Scientist: A glutamate sits among the leucines on a helical face of our target, the DUF6966 domain-containing protein from Mycoavidus. What does a nanobody need to bind there?

The target sequence is: MTQAEDIKLILIEMLALLKLSNAKEWEKTIQKLSYEILDIPNETKREILSLYGGMGSLNDLILHKDGYPLKKENDEFDSLKTQLYDLCREDLIVGKGKE

The starting nanobody is: EVQLVESGGGLVQPGGSLRLSCAASGFTFSAYFMYWVRQAPGKGLEWVATIMYDGSEKYYVDSVKGRFTISRDNAKKSLYLQMNSLRAEDTAVYYCARRLRSPYSSSGSEYSLAYRGQGTLVTVSS

The two are predicted to dock like this:
């Protein structure tokens, strides 16, 4: 499968976890990216990477249901966030494994 | 050891239906998203469908939406693909798949669905 297809599958799993926690604004964002990644992959990867910085970023997101954090789902979401970042940055192989 | 065994493929006419099955063993089936992927002759692997571990969310590639239905039975550790309104372009080897929990350190991206069975051939003959 292509890199863009791998990114799409990660976004789909993240979307499913977001729906479980009823995180509506993040659902909209991730769903949009999942549709765009196959059509405009370079632009979509840049948009995805922009989600990892700043206050209220993807890194700050904690999944809740009924007022309580979802431990299993947050562990899975954290793993997916890491995989997504790594895939979107894969084009920057220069400097990978170097100082 | 993770094992996935696909079955139910065959030769069908355009417009026909098939139901694919996948028997899973060697892992906690109910804890994983499951996938159907396919490979047409001489082509790369194509994602077809995904189902959440509890079955509550299902996703499909656009070309099969409305025709294919993914389902699972966690008690039987089984994954299914109901294929209706089959077309010649659906001809492929179909695999059920599970994501590898990959520790990305410097690798390429192509191994996310590393656990697959031997596949089952679907031929749609016009």
């Amino acid at each position: 499968m292509t890199q863009a297809e791998d990114i799409k599958l990660i976004l789909i799993e993240m979307l499913a976890l977001l729906k479980l926690s009823n995180a509506k604004e993040w659902e909209k964002t991730i769903q949009k990216l999942s549709y765009e990644i196959l059509d405009i992959p370079n632009e979509t990867k840049r948009e995805i990477l922009s989600l990892y910085g700043g206050m209220g970023s993807l890194n700050d997101l904690i999944l809740h249901k009924d007022g309580y954090p979802l431990k299993k789902e947050n562990d899975e979401f954290d793993s997916l966030k890491t995989q997504l970042y790594d895939l979107c940055r894969e084009d920057l192989i220069v400097g990978k494994g170097k100082e | 050891e993770v094992q996935l065994v696909e079955s139910g493929g065959g030769l069908v006419q355009p417009g026909g239906s098939l139901r694919l099955s996948c028997a899973a063993s060697g892992f906690t089936f109910s804890a994983y998203f499951m996938y159907w992927v396919r490979q047409a002759p001489g082509k790369g692997l194509e994602w077809v469908a995904t189902i959440m571990y509890d079955g509550s969310e299902k996703y499909y590639v656009d070309s099969v939406k409305g025709r294919f239905t993914i389902s699972r039975d966690n008690a039987k550790k089984s994954l299914y693909l109901q294929m209706n309104s089959l077309r010649a372009e659906d001809t492929a080897v179909y695999y059920c798949a599970r994501r590898l929990r990959s520790p990305y350190s410097s690798s390429g991206s192509e191994y996310s669905l590393a656990y697959r069975g031997q596949g089952t051939l679907v031929t749609v003959s016009s």

Colleague: Every structure and outcome here is computed rather than measured. That glutamate is target E13, and at the start it meets the binder's F33 and Y35 in CDR1 and R99 in CDR3. CDR2 lies over target I12, A16 and L17, while framework residues cover target M1 and L9. This design begins as the current lead, against which each variant is compared.

Scientist: What happens with Y35V and R99L?

Colleague: Predicted affinity falls sharply. In the lead, Y35 hydrogen-bonds to target E13, and R99 forms a salt bridge with it. The variant has no reliable pose, but valine and leucine cannot supply either bond, so they may leave that charge without partners.

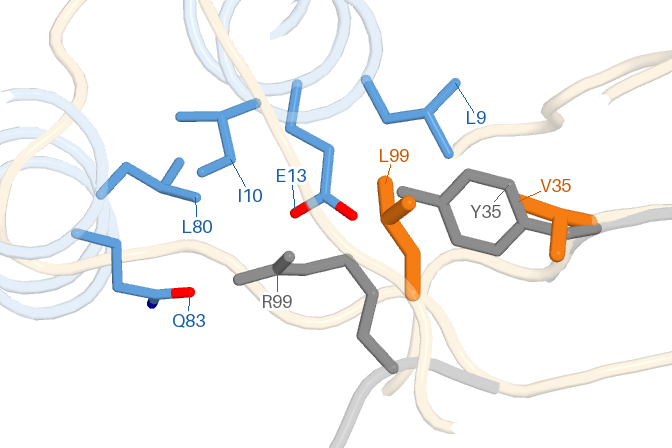
R99L and Y35V laid onto the lead's pose near target L9, E13 and Q83, with old side chains gray, new ones orange and target residues blue. Here and below, any dashes link polar atoms that lie close in one sampled model; the discussion ignores those that don't recur across predictions.

Scientist: And F33T and Y35T, with L113N in CDR3?

Colleague: The calculation strongly disfavors them, and cannot place the binder with confidence. F33 normally rests against target E13 and A16, while Y35 and L113 both touch target L9. Small polar replacements probably strip away too much of this packing.

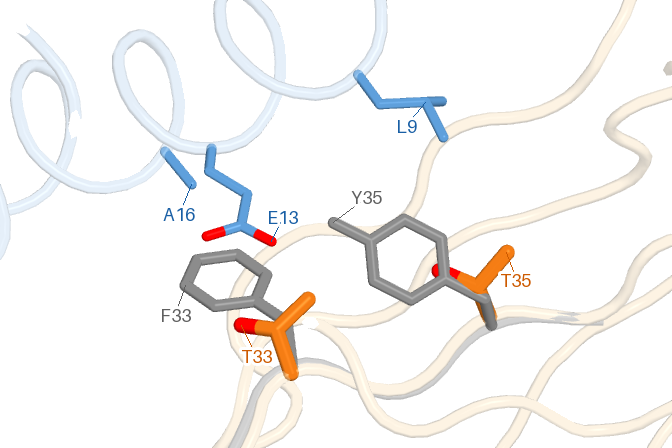
F33T and Y35T overlaid on the lead's pose beside target L9, E13 and A16.

Scientist: How about F33K with R99Y and S109R in CDR3?

Colleague: This is expected to be a much weaker binder. It gives up the ring and the arginine beside target E13, and puts a long charged chain where serine touched target L87. With no dependable pose, the blame cannot be divided.

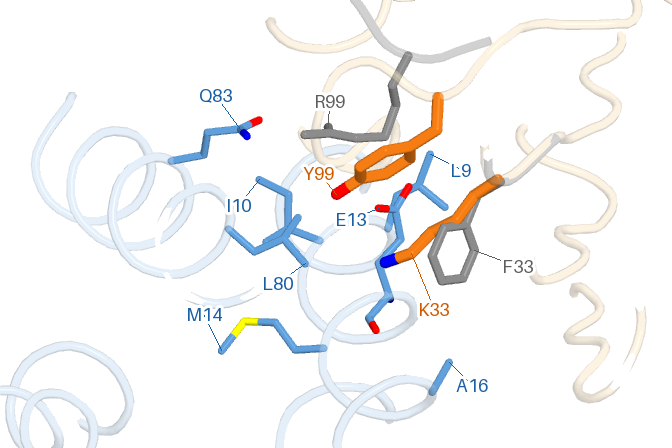
R99Y and F33K on the lead's pose, near target E13, A16 and Q83.

Scientist: What of F33Y, plus S106Q and S107N in CDR3?

Colleague: It underperforms badly in silico, and its placement is uncertain. Neither serine has a lasting target contact, so suspicion falls on position 33, where an added hydroxyl might fit poorly against target E13 and A16. The CDR3 substitutions could also disturb their loop.

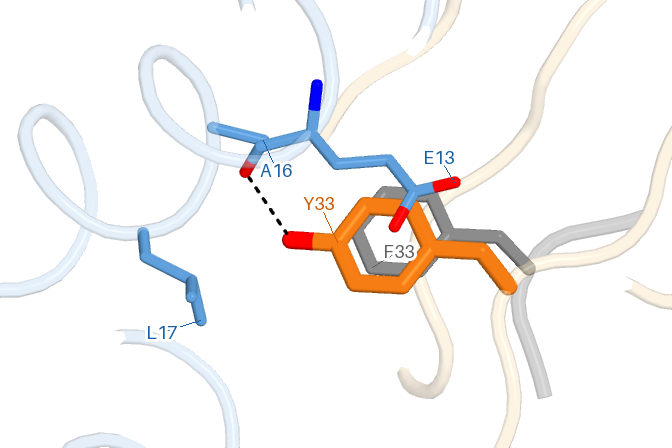
F33Y beside target E13, A16 and L17.

Scientist: Suppose CDR2 takes M52F and Y53E, along with S106G in CDR3?

Colleague: Predicted affinity drops steeply, with no trustworthy pose. In the lead, M52 touches target A16, and Y53 lies against target L17 while hydrogen-bonding to target E73. A glutamate at 53 loses the ring and may repel that acidic neighbor.

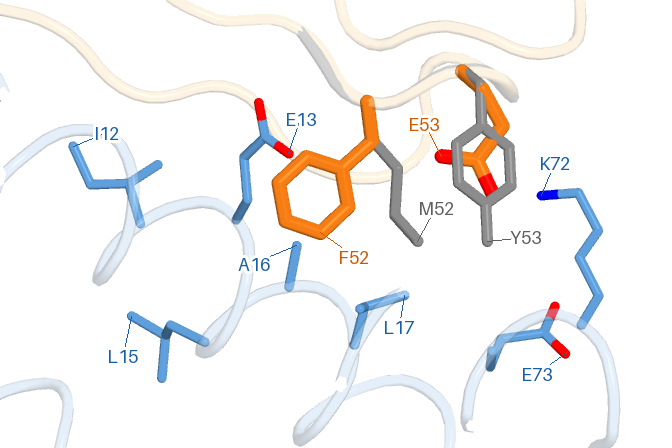
M52F and Y53E superimposed on the lead's pose near target A16, L17 and E73.

Scientist: What do A31D in CDR1 and S107I in CDR3 do?

Colleague: Predicted affinity rises, and this variant becomes the current lead. A31 only grazes target K72, whereas D31 forms a salt bridge with it. Position 107 has no persistent contact before or after, so the charge pair is the likelier explanation, though the two substitutions come together.

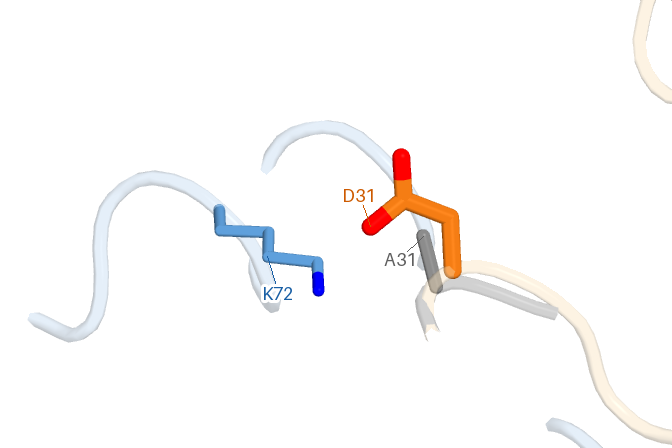
A31D beside target K72.

Scientist: From there, what about F33K, Y53R and the CDR3 substitution P103Y?

Colleague: They are heavily disfavored by the calculation, which finds no convincing pose. Two rings that cover target E13, A16 and L17 become flexible cations. I infer that positive charge cannot replace that packing, even near acidic residues, although losing the proline may matter too.

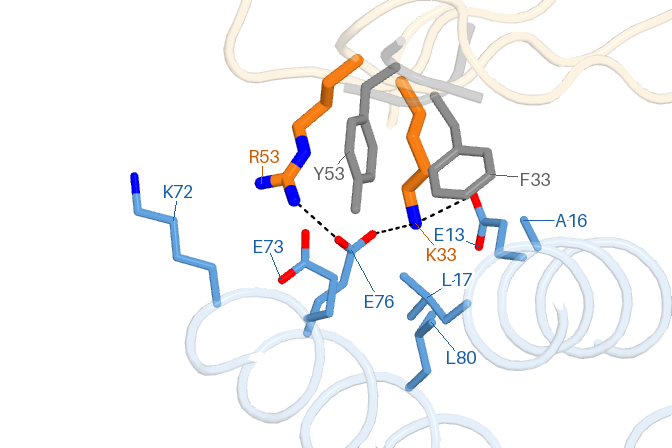
F33K and Y53R among target E13, A16, L17, E73 and E76.

Scientist: And Y53V with P103Q?

Colleague: A far weaker binder is expected, with its position unresolved. Valine lacks the tyrosine's reach toward target L17 and its hydroxyl for target E73. P103 only brushes target S79, T82 and Q83, but its rigidity may help shape CDR3.

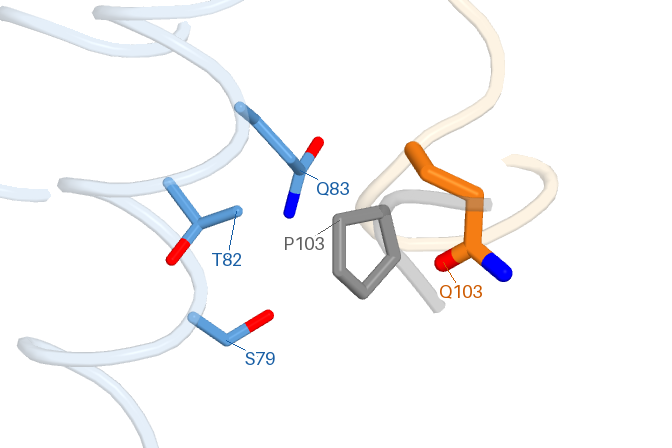
P103Q laid onto the lead's pose by target S79, T82 and Q83.

Scientist: How does Y53W fare with E110Y and A114L in CDR3?

Colleague: It outperforms the lead in silico by a wide margin, and all three substitutions are carried forward. W53 trades the hydrogen bond to target E73 for broad packing across target L17, K72, E73 and E76. Positions 110 and 114 previously had no stable contacts. Now Y110 hydrogen-bonds to target D6 and lies against it and target L87, while L114 meets target L9.

The pose shifts as well. F33 reaches target L17, and R99 gains a salt bridge to target E76 and contact with target L80. In exchange, binder M52, S112 and L113 lose their links to target A16, D6 and M1, respectively. Wider coverage of nonpolar surface plausibly explains the gain, but no single substitution can claim it.

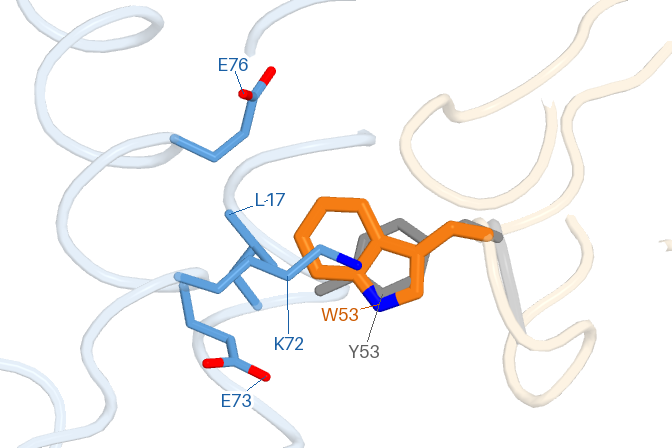
Y53W with target L17, K72, E73 and E76.

Scientist: What follows from W53P and Y110W?

Colleague: Predicted affinity plunges, and no reliable pose emerges. Proline removes the broad ring over target L17 and may distort CDR2. Tryptophan at 110 stays aromatic, but it is bulkier and lacks the tyrosine's hydroxyl, which could cost the bond to target D6.

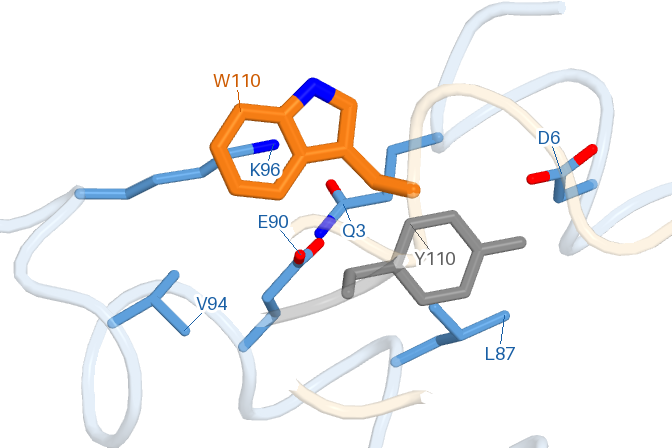
Y110W overlaid on the lead's pose near target D6 and L87.

Scientist: What about F33R, with Y59L in CDR2?

Colleague: The calculation disfavors this pair strongly. R33 forms salt bridges with target E13 and E76 but abandons the phenylalanine's contacts with target A16 and L17. L59 keeps the tyrosine's contacts with target I12 and A16 and adds target K19. The binder moves, breaking the D31 bridge to target K72 and some CDR2 packing. The new charge pairs apparently fail to repay those losses.

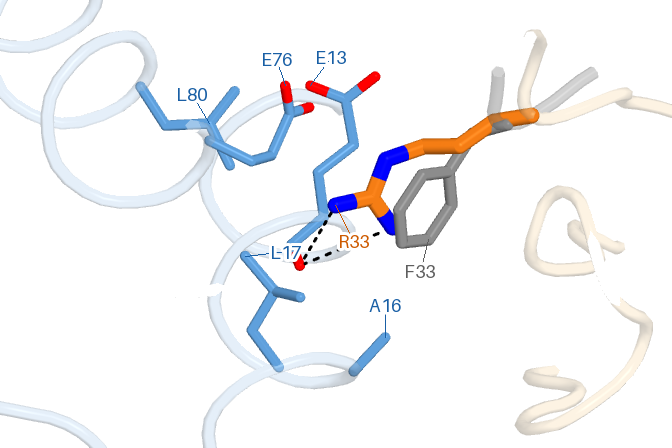
F33R amid target E13, A16, L17 and E76.

Scientist: And I107S, S109G and L113I, all in CDR3?

Colleague: Predicted affinity is essentially unchanged, so the current lead stays. Position 107 still has no steady contact, and 109 remains peripheral. I113 keeps target D6 and I10, loses target L9 and adds a backbone hydrogen bond to target D6. Binder R101 and Y104 lose contacts with target Q83 and D86. These positions seem tolerant of such modest substitutions.

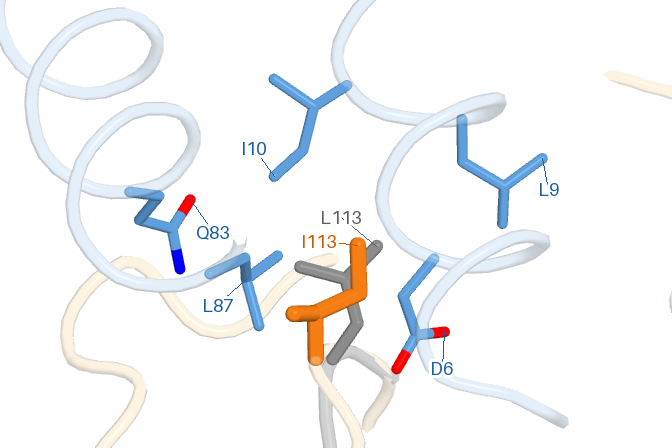
L113I near target D6, L9 and I10.

Scientist: How do W53Q, R99K and Y110R compare?

Colleague: They underperform severely in silico. Q53 hydrogen-bonds to target E76 but loses the tryptophan's packing. K99 still touches target E13 and Q83, without either of the arginine's salt bridges, and R110 merely skims target M1 and D6. The pose shifts, and the likely cause is erosion of three contact patches at once.

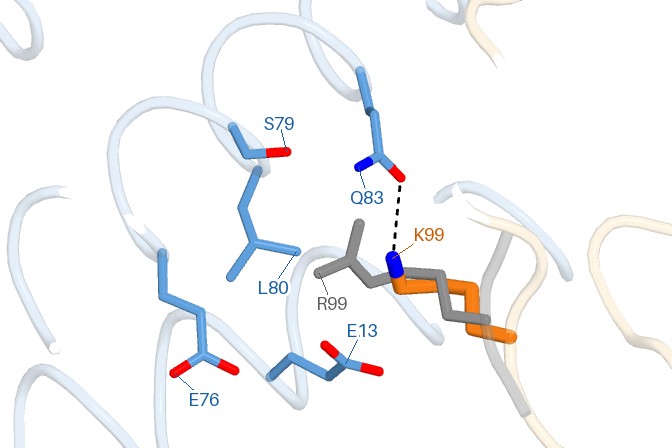
R99K with target E13, E76, L80 and Q83.

Scientist: What if R99K comes with E57V in CDR2?

Colleague: That variant is expected to be a weaker binder. K99 bridges to target E13 but loses target E76 and L80, and its binder neighbors L100 and R101 lose their backbone bonds to target Q83. V57 keeps target A16 but forfeits the salt bridge to target K19. Arginine's broad, forked tip probably spans two acids better than lysine can, though either substitution may contribute.

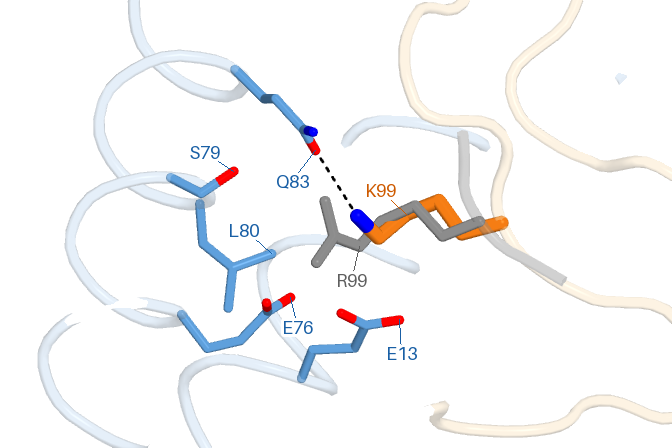
R99K surrounded by target E13, E76, S79, L80 and Q83.

Scientist: And F33M with R99Y?

Colleague: Predicted affinity falls a long way, leaving no credible pose. Tyrosine cannot reproduce the arginine's salt bridges to target E13 and E76, and flexible methionine may cover target A16 and L17 less well than a flat ring.

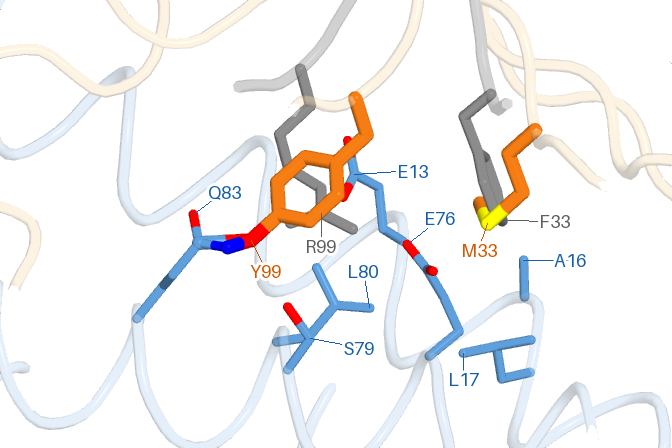
R99Y and F33M near target E13, A16, L17 and E76.

Scientist: What about F33W and W53Y, with Y104W in CDR3?

Colleague: The set is strongly disfavored by the calculation. In the lead, F33 and W53 share target L17, and Y104 rests on target D86. The variant has no dependable contacts to explain the result. Tyrosine at 53 is compatible with a defined pose in earlier leads, so crowding by one of the new tryptophans is a possibility.

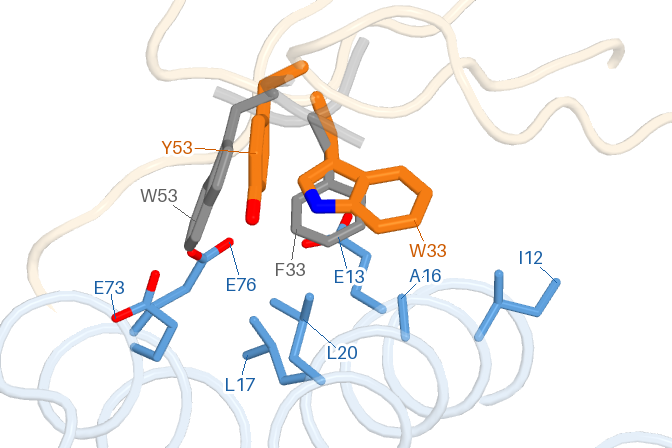
F33W and W53Y beside target E13, A16, L17 and E73.

Scientist: What comes of S30D in CDR1 and R101Y in CDR3?

Colleague: The variant underperforms in silico. D30, like the serine, hardly reaches target K72. Y101 only brushes target S79 and Q83, whereas R101 makes a salt bridge to target E76 and a backbone hydrogen bond to target Q83. The E57 bridge to target K19 also disappears, so lost polar contacts are a reasonable explanation.

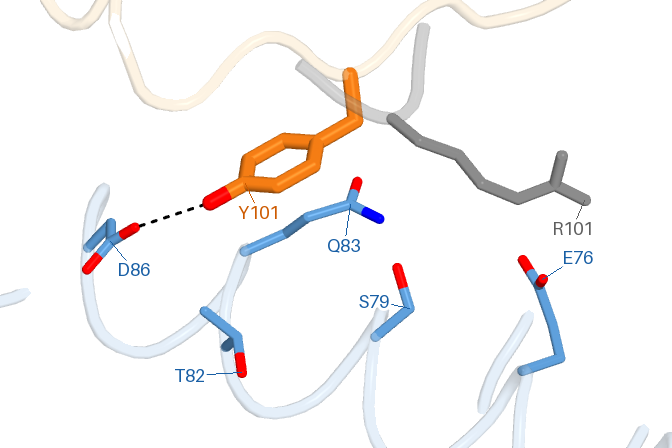
R101Y near target E76, S79 and Q83.

Scientist: Which design comes out best overall?

Colleague: The one carrying A31D, Y53W, S107I, E110Y and A114L. It is expected to be a much stronger binder than the start, and its interface is predicted with confidence.

Its sequence is: EVQLVESGGGLVQPGGSLRLSCAASGFTFSDYFMYWVRQAPGKGLEWVATIMWDGSEKYYVDSVKGRFTISRDNAKKSLYLQMNSLRAEDTAVYYCARRLRSPYSSIGSYYSLLYRGQGTLVTVSS

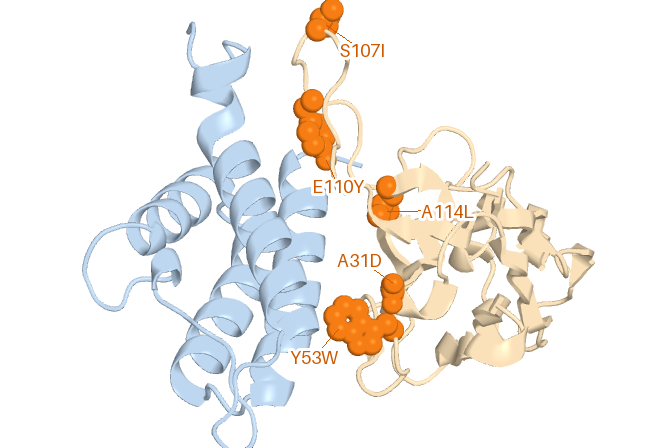
The whole final complex, with the target pale blue, the binder pale orange and side chains that differ from the start as orange spheres.

Scientist: So what does this target want from a binder?

Colleague: The predictions favor a center built around target E13, with phenylalanine at binder position 33, a hydrogen-bonding tyrosine at 35, and an arginine at 99 that also reaches target E76. Around it they favor, as a group, large side chains that cover the helices: tryptophan at 53 over target L17, tyrosine at 110 across target D6 and L87, and leucine at 114 on target L9. The preferred design also matches charges, pairing binder D31, E57 and R101 with target K72, K19 and E76.

Binder positions 107, 109 and 113 appear to allow some variation. The calculations argue against replacing F33 or R99, even with similar residues, against removing the ring at 53, and against trading packing for charge alone. Those substitutions all occur in combinations, so the advice is firmest where several variants agree.